A histidine on a short helix, beside a tyrosine from a β-strand, marks this site on a bacterial KTSC domain-containing protein. The binder is a nanobody, numbered sequentially along its chain. All structures and binding effects described here are computed, and none is measured.

Target: MKAATAKMRRVEWNCNRYLRVERTVMKFQDTYFSREDRYSIGVESTSGRYYASIPVSNGILDYEEYYELTPDQYHQFLNDRGAAIDFVEACRRHEHDDLLLQQPGSNRGTSA

Starting nanobody: EVQLVESGGGLVQAGGSLRLSCVASGITIGSNHMAWYRQPPGNERDWVATIQGDNTYYADSVKGRFTVSRDNAKNTLYLQMNSLEPEDTATYYCWDINNLIWGQGTLVTVSS

The predicted pose of the binder on its target:
């Protein structure tokens, strides 16, 4: 598994009560890889969500950041590999952090 | 045991038609995300078509010639292939994206 464990959260609040978190392991399956532009497109099989992913490194650990795609975007990127580049470059500029399937830690890496 | 079994491949003249079937057992395909892929001889596996609920998506190279559909009463995914070209020669695979299960493939050979 190339991605870190993902969490699906169910939070119940009452005054002074514990947070409860349900854990679900994400399973990322690449369906296309661009060596030249250093990104992948794929499906997260537990939820059925589509993604684009980019490699990042913080000097200690190399990992992938996964960004949710709509079904239309996913299939568009499969037909037109150049169409993904603008989206991926925006991800590298942290302009799509709201689409991250896994929240970055305090030691977030930089894209290669 | 969960299986997808493709059938309906064979030798066909250019301009002809074939209908491929993918019969599922051990699972109910229902409205699952399912896809057809193909692997031309000596090449990588390429996306052909996706069905997701009521939505269908096609690779540009097959759009207008191929139609993906399913029959839930028979638990079967279909690929209707019309106006076949020699470039369509490949082993065709069905994929259940939700369950990450591939079929074993059915060979289609299109002769000139």
């Amino acid at each position: 598994m190339k991605a870190a464990t993902a969490k699906m959260r169910r939070v119940e609040w009452n005054c002074n009560r514990y947070l409860r978190v349900e854990r679900t392991v994400m399973k990322f399956q690449d369906t296309y890889f661009s060596r030249e532009d250093r990104y992948s497109i794929g499906v997260e099989s537990t939820s059925g969500r589509y993604y684009a992913s980019i490699p990042v490194s913080n000097g200690i650990l190399d990992y992938e950041e996964y960004y949710e795609l709509t079904p239309d975007q996913y299939h568009q990127f499969l037909n037109d590999r150049g169409a993904a580049i603008d989206f991926v470059e925006a991800c590298r500029r942290h302009e799509h952090d709201d689409l991250l399937l896994q929240q970055p830690g305090s030691n977030r890496g930089t894209s290669a | 045991e969960v299986q997808l079994v493709e059938s309906g491949g064979g030798l066909v003249q250019a301009g002809g038609s074939l209908r491929l079937s993918c019969v599922a057992s051990g699972i109910t395909i229902g409205s699952n995300h399912m896809a057809w892929y193909r692997q031309p001889p000596g090449n990588e596996r390429d996306w052909v078509a996706t069905i997701q609920g009521d939505n269908t998506y096609y690779a540009d190279s097959v759009k207008g010639r191929f139609t993906v559909s399913r029959d839930n009463a028979k638990n079967t995914l279909y690929l209707q292939m019309n106006s076949l070209e020699p470039e369509d020669t490949a082993t065709y695979y069905c994929w259940d994206i939700n369950n990450l299960i591939w079929g074993q493939g059915t060979l289609v050979t299109v002769s000139s």

At the outset, the target's helical His75 contacts the binder's Trp47, Thr50 and Tyr57, while nearby Asp72 and Asn79 form hydrogen bonds with the binder. On the target's strands, Tyr50 meets CDR2, and Gln29, Thr31 and Val43 lie against CDR3.

The first variant, Ser31Asp in CDR1 with Ile97Glu in CDR3, comes out ahead in the prediction. Position 31 makes no lasting contact either way. Ile97 rests against the target's Val43, whereas Glu97 lies along its Tyr50 and hydrogen-bonds to it. A carboxylate suits a phenolic hydroxyl, and the binder's Trp95 now covers Val43, which may offset a lost backbone bond to the target's Asn79. Both substitutions enter the parent sequence.

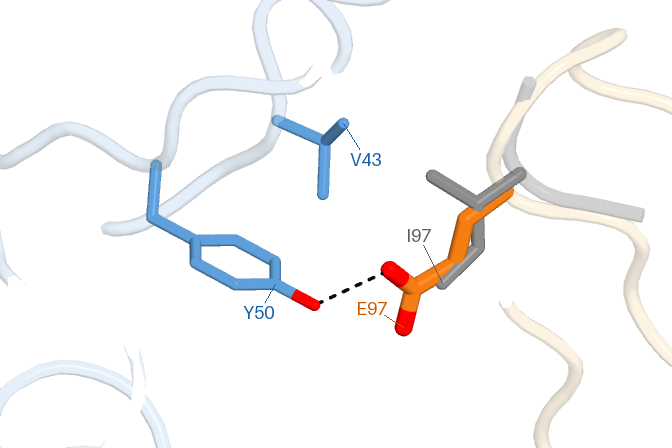
Ile97Glu near the target's Val43 and Tyr50, with the old side chain gray, the new one orange and target residues blue. Here and below, any dashes link polar atoms that lie close in one sampled model; the text follows the consensus of the predictions, so the two can differ.

Thr50Leu with Tyr57Ser, both in CDR2, gives a large predicted loss. In the parent, Thr50 hydrogen-bonds to the target's His75, and Tyr57 leans on that ring while bonding to Asp72. Leucine has no hydroxyl and serine lacks the reach, which may be why no reliable pose emerges.

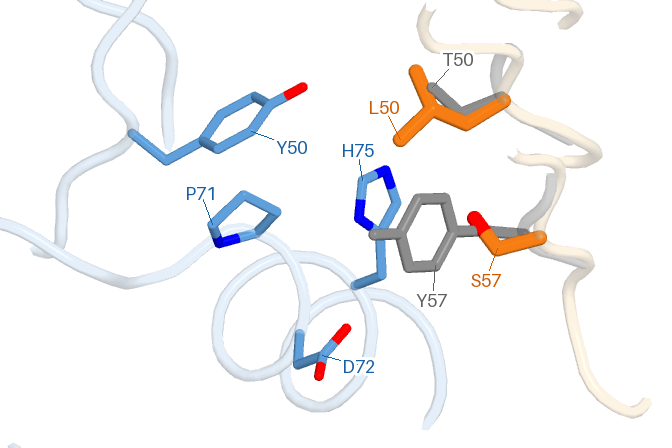
Thr50Leu and Tyr57Ser overlaid on the earlier pose, with the target's Tyr50, Pro71, Asp72 and His75.

Tyr58Val in CDR2 and Leu100Ile in CDR3 together come out behind in the prediction. Position 58 gives up only a glancing contact with the target's Asn79, and Ile100 meets Gln29 and Ser45 as leucine does. These contacts do little to explain the loss.

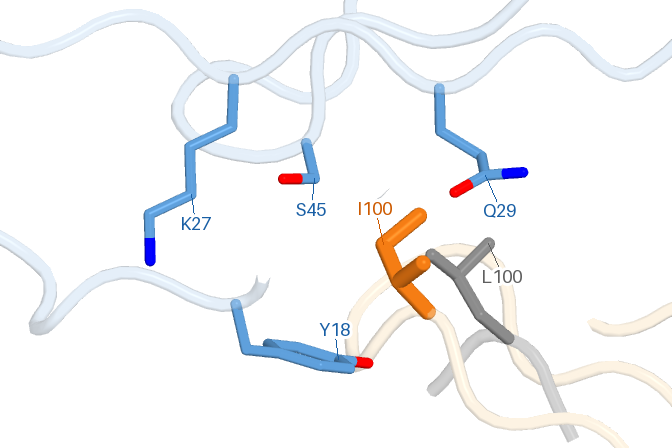
Leu100Ile with the target's Tyr18, Lys27, Gln29 and Ser45.

Pairing Tyr57Leu with Leu100Tyr is predicted to be highly damaging. The binder cannot be placed with confidence. Leu57 has no way to hydrogen-bond to the target's Asp72, and Tyr100 brings a bulky ring to Gln29 and Ser45, so either could contribute.

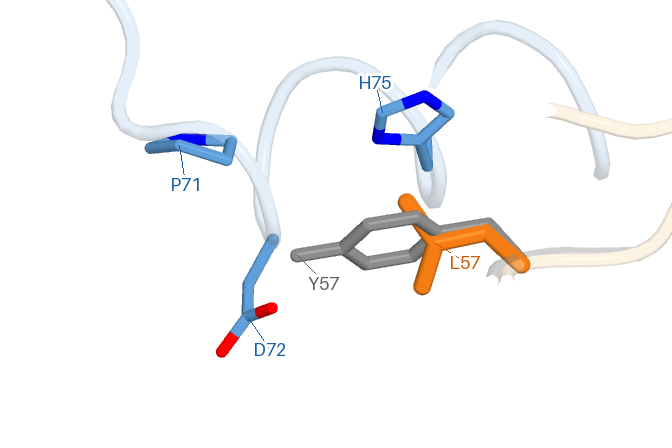
Tyr57Leu overlaid on the earlier pose, beside the target's Pro71, Asp72 and His75.

Asn98Met with Leu100Tyr, both in CDR3, produces a predicted loss. Asn98 only grazes the target's Ser45, and methionine extends that light touch to Ser47 and Gly48. Tyr100 loses leucine's contact with Gln29 and merely brushes Ser45, suggesting that the ring fits less snugly.

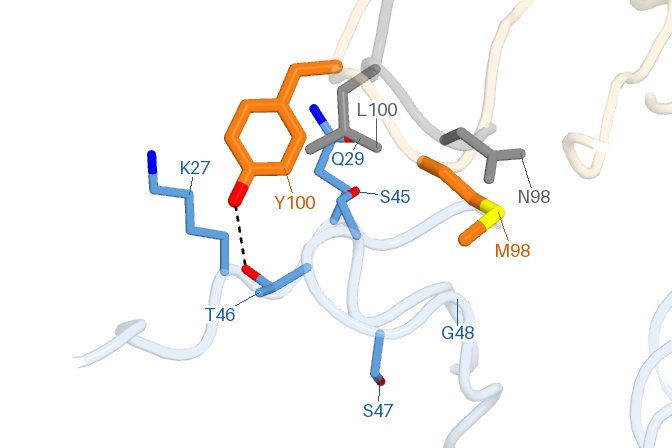
Leu100Tyr and Asn98Met near the target's Gln29, Ser45, Ser47 and Gly48.

The variant carrying Glu97His and Leu100Met falls far behind in the prediction. It has no dependable pose. Histidine removes the carboxylate that bonds to the target's Tyr50, and flexible methionine replaces the branched leucine against Gln29 and Ser45, but their effects cannot be separated.

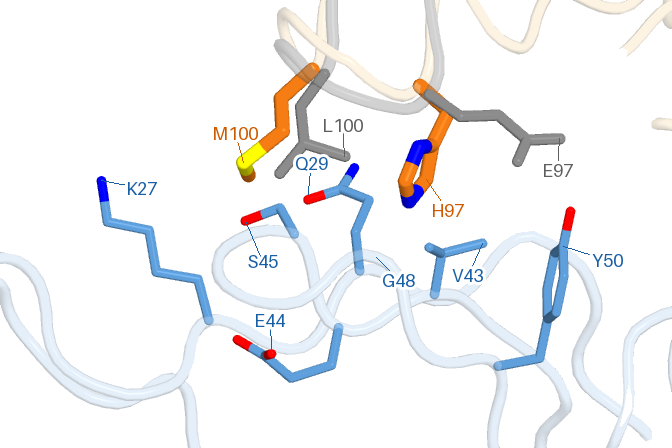
Glu97His and Leu100Met with the target's Gln29, Val43, Ser45 and Tyr50.

Tyr57Phe with Tyr58Trp is predicted to be damaging. Phe57 keeps the ring against the target's His75 but lacks the hydroxyl that bonds to Asp72, and Trp58 finds no steady partner. The binder's framework Tyr37 gains a hydrogen bond to the target's Thr31 amid other shifts, apparently too little to compensate.

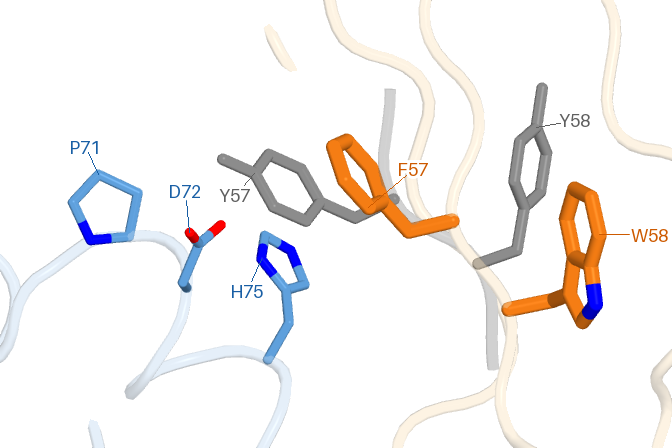
Tyr57Phe and Tyr58Trp with the target's Pro71, Asp72 and His75.

A large predicted loss follows from Tyr57His with Leu100Phe. His57 still touches the target's His75, but the Asp72 bond again disappears. Phe100 adds the target's Val43 to leucine's contacts, and the binder's His33 gains a bond to the target's Tyr50. The missing Asp72 bond is a plausible cost, though the contacts do not account for the size of the drop.

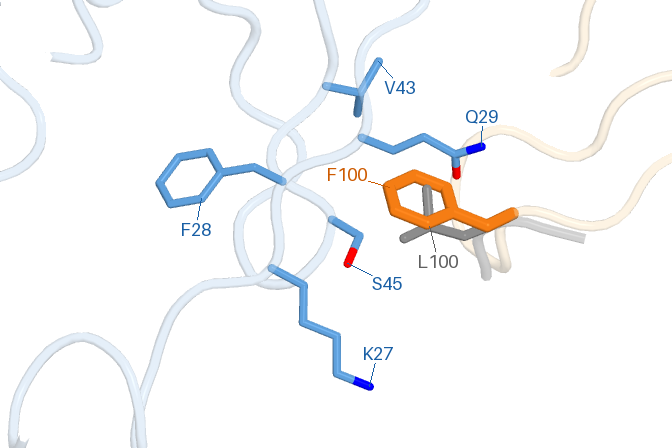
Leu100Phe among the target's Lys27, Phe28, Gln29, Val43 and Ser45.

Thr50Tyr and Leu100Gln come out far behind in the prediction. No convincing complex forms in the model. Tyrosine is probably too long to reproduce threonine's close hydrogen bond to the target's His75, while glutamine puts a polar amide where leucine lies against Gln29 and Ser45.

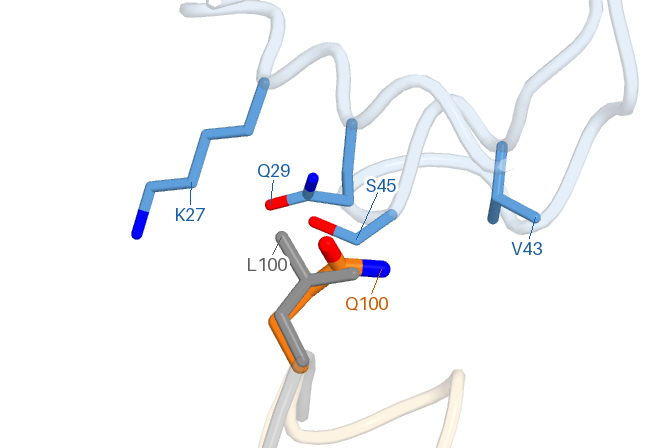
Leu100Gln overlaid on the earlier pose, with the target's Lys27, Gln29, Val43 and Ser45.

His33Phe in CDR1 with Tyr58Phe is predicted to be severely damaging. The parent's residues only skim the target, at Tyr50 and Asn79 respectively, so lost contacts hardly explain why the pose becomes uncertain. A larger, nonpolar ring at position 33 may fit poorly.

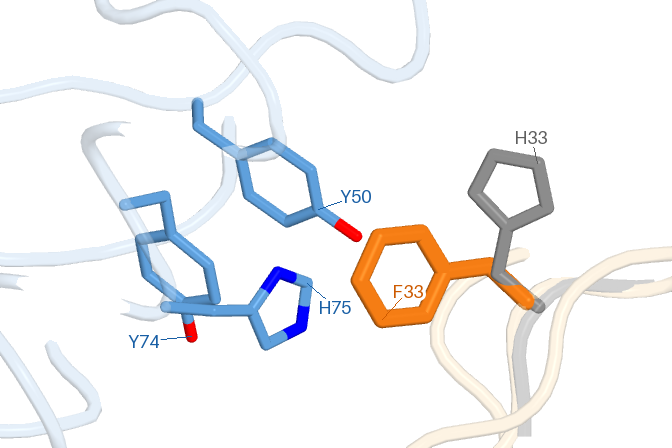
His33Phe overlaid on the earlier pose, near the target's Tyr50, Tyr74 and His75.

Gln52Leu with Ala59Pro, both in CDR2, brings a predicted gain. Position 52 trades its hydrogen bond and packing with the target's Tyr50 for contact with Pro71, whose nonpolar ring suits leucine. The binder's Tyr57 also settles against Pro71 and Asp72. Pro59 stays marginal to the target's Asn79, as alanine is, but may stiffen the backbone. Either substitution could be responsible, and both join the parent sequence.

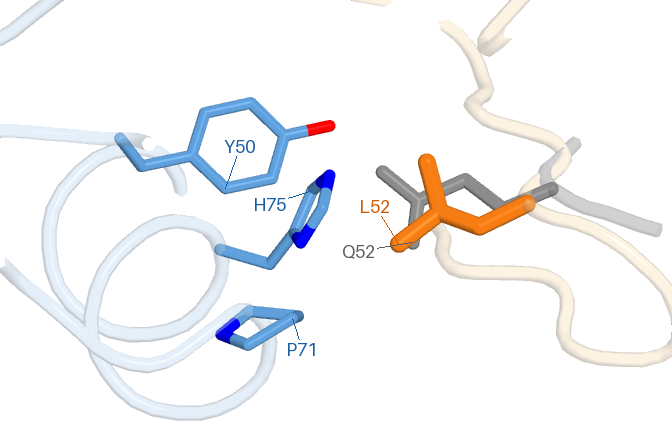
Gln52Leu with the target's Tyr50, Pro71 and His75.

With Leu52Phe and Asn98Leu, the predicted loss is large. The model cannot settle on a pose. Phenylalanine may be too bulky for leucine's place against the target's Pro71, while Leu98 removes a polar group lying near Ser45 and Gly48.

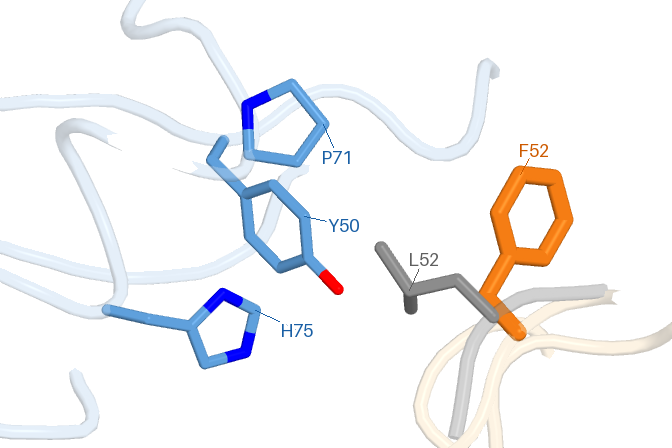
Leu52Phe overlaid on the earlier pose, with the target's Tyr50, Pro71 and His75.

His33Leu with Leu52Tyr lands far behind in the prediction. Its placement, too, is unreliable. In the current parent, His33 hydrogen-bonds to the target's Tyr50, which a leucine side chain cannot do, and another aromatic ring at position 52 may crowd the target's Pro71.

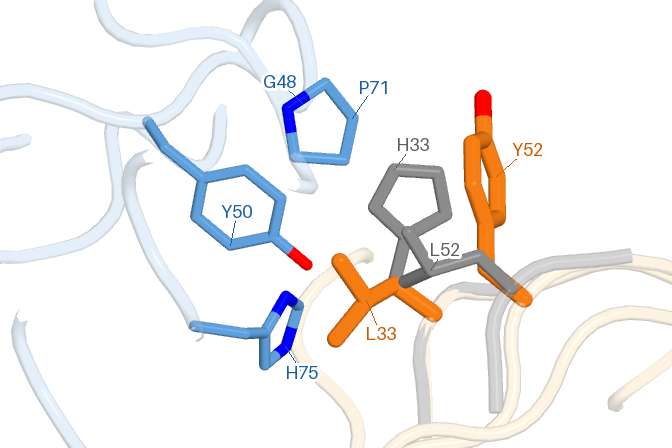
Leu52Tyr and His33Leu overlaid on the earlier pose, with the target's Gly48, Tyr50, Pro71 and His75.

His33Asn, together with Asn55Ser in CDR2, is predicted to be advantageous. Asn33 exchanges histidine's bond to the target's Tyr50 for one to the backbone of Gly48, where the absence of a side chain lets a small amide approach. Position 55 has no persistent contact before or after, making Asn33 the likelier contributor. The parent sequence takes both.

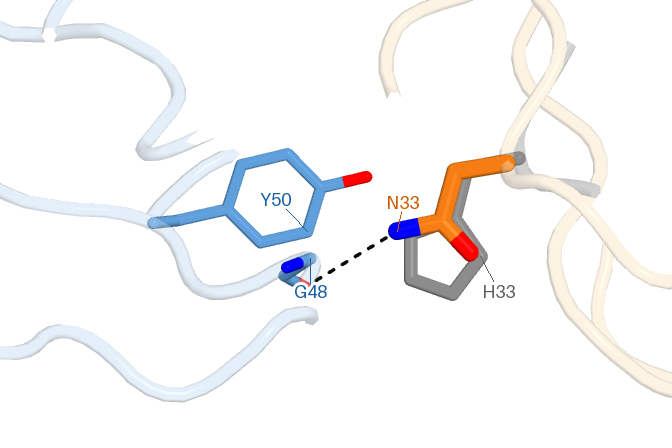
His33Asn beside the target's Gly48 and Tyr50.

Tyr57Arg and Asn98Leu give a large predicted loss. No trustworthy pose remains. Arginine could in principle pair with the target's Asp72, but probably cannot mimic tyrosine's fit across Pro71, Asp72 and His75. Leu98, near the target's Ser45 and Gly48, also figures in an earlier large loss and may share the responsibility.

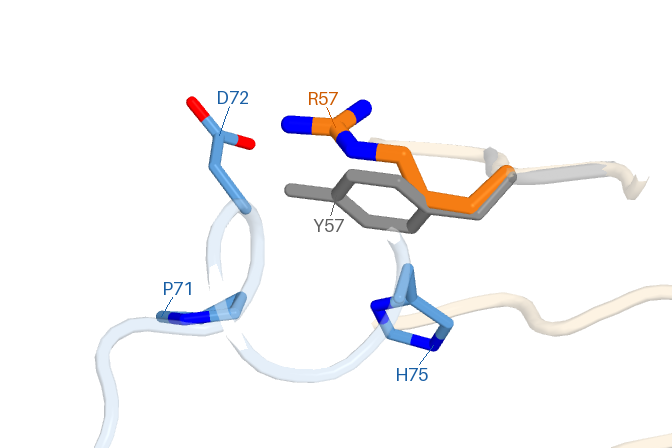
Tyr57Arg overlaid on the earlier pose, with the target's Pro71, Asp72 and His75.

Asn98Tyr with Leu100Ile comes out far behind in the prediction. Tyr98 only brushes the target's Ser45, and Ile100 keeps leucine's contacts. Elsewhere, however, the binder's Asn33 loses its bond to Gly48 and Trp95 leaves Gln29, suggesting that the altered CDR3 disturbs neighbouring interactions.

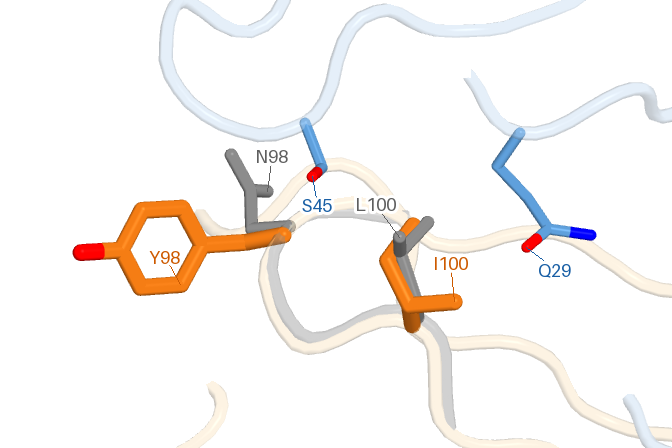
Leu100Ile and Asn98Tyr with the target's Gln29 and Ser45, the old binder overlaid on the new pose.

The best design carries Ser31Asp, His33Asn, Gln52Leu, Asn55Ser, Ala59Pro and Ile97Glu. It comes out far ahead of the start in the prediction, with a confidently modelled interface.

Final nanobody: EVQLVESGGGLVQAGGSLRLSCVASGITIGDNNMAWYRQPPGNERDWVATILGDSTYYPDSVKGRFTVSRDNAKNTLYLQMNSLEPEDTATYYCWDENNLIWGQGTLVTVSS

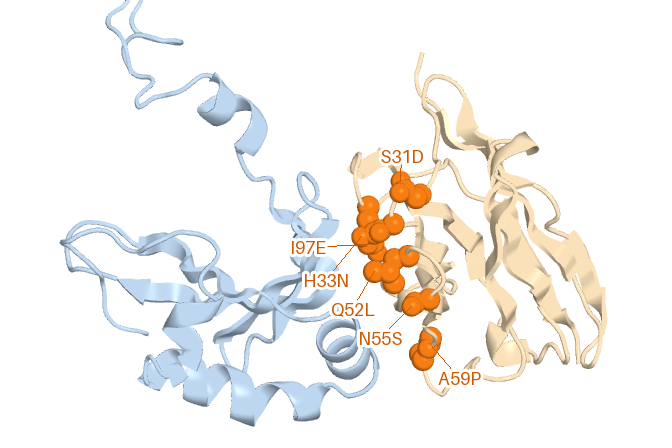
The final complex, with the target pale blue, the binder pale orange and side chains that differ from the start as orange spheres.

Along the target's helical face, the predictions favor a binder with Trp47 against His75, Leu78 and Asn79, a small hydroxyl at position 50 for His75, and Asp60 bonding to Asn79. Position 57 is best served by tyrosine, whose ring covers Pro71 and His75 while hydrogen-bonding to Asp72. Leucine suits position 52, between the target's Pro71 and Tyr50.

On the strand side, they favor a small amide at position 33 for the target's Gly48 backbone, glutamate at 97 for its Tyr50, Trp95 across Gln29, Thr31 and Val43, and Leu100 against Gln29 and Ser45. They disfavor aromatic rings at binder position 52, nonpolar residues at 33, larger side chains at 50 and 98, and the replacements tried for Tyr57, Tyr58 and Leu100. Because every substitution comes paired with another, these preferences remain inferences.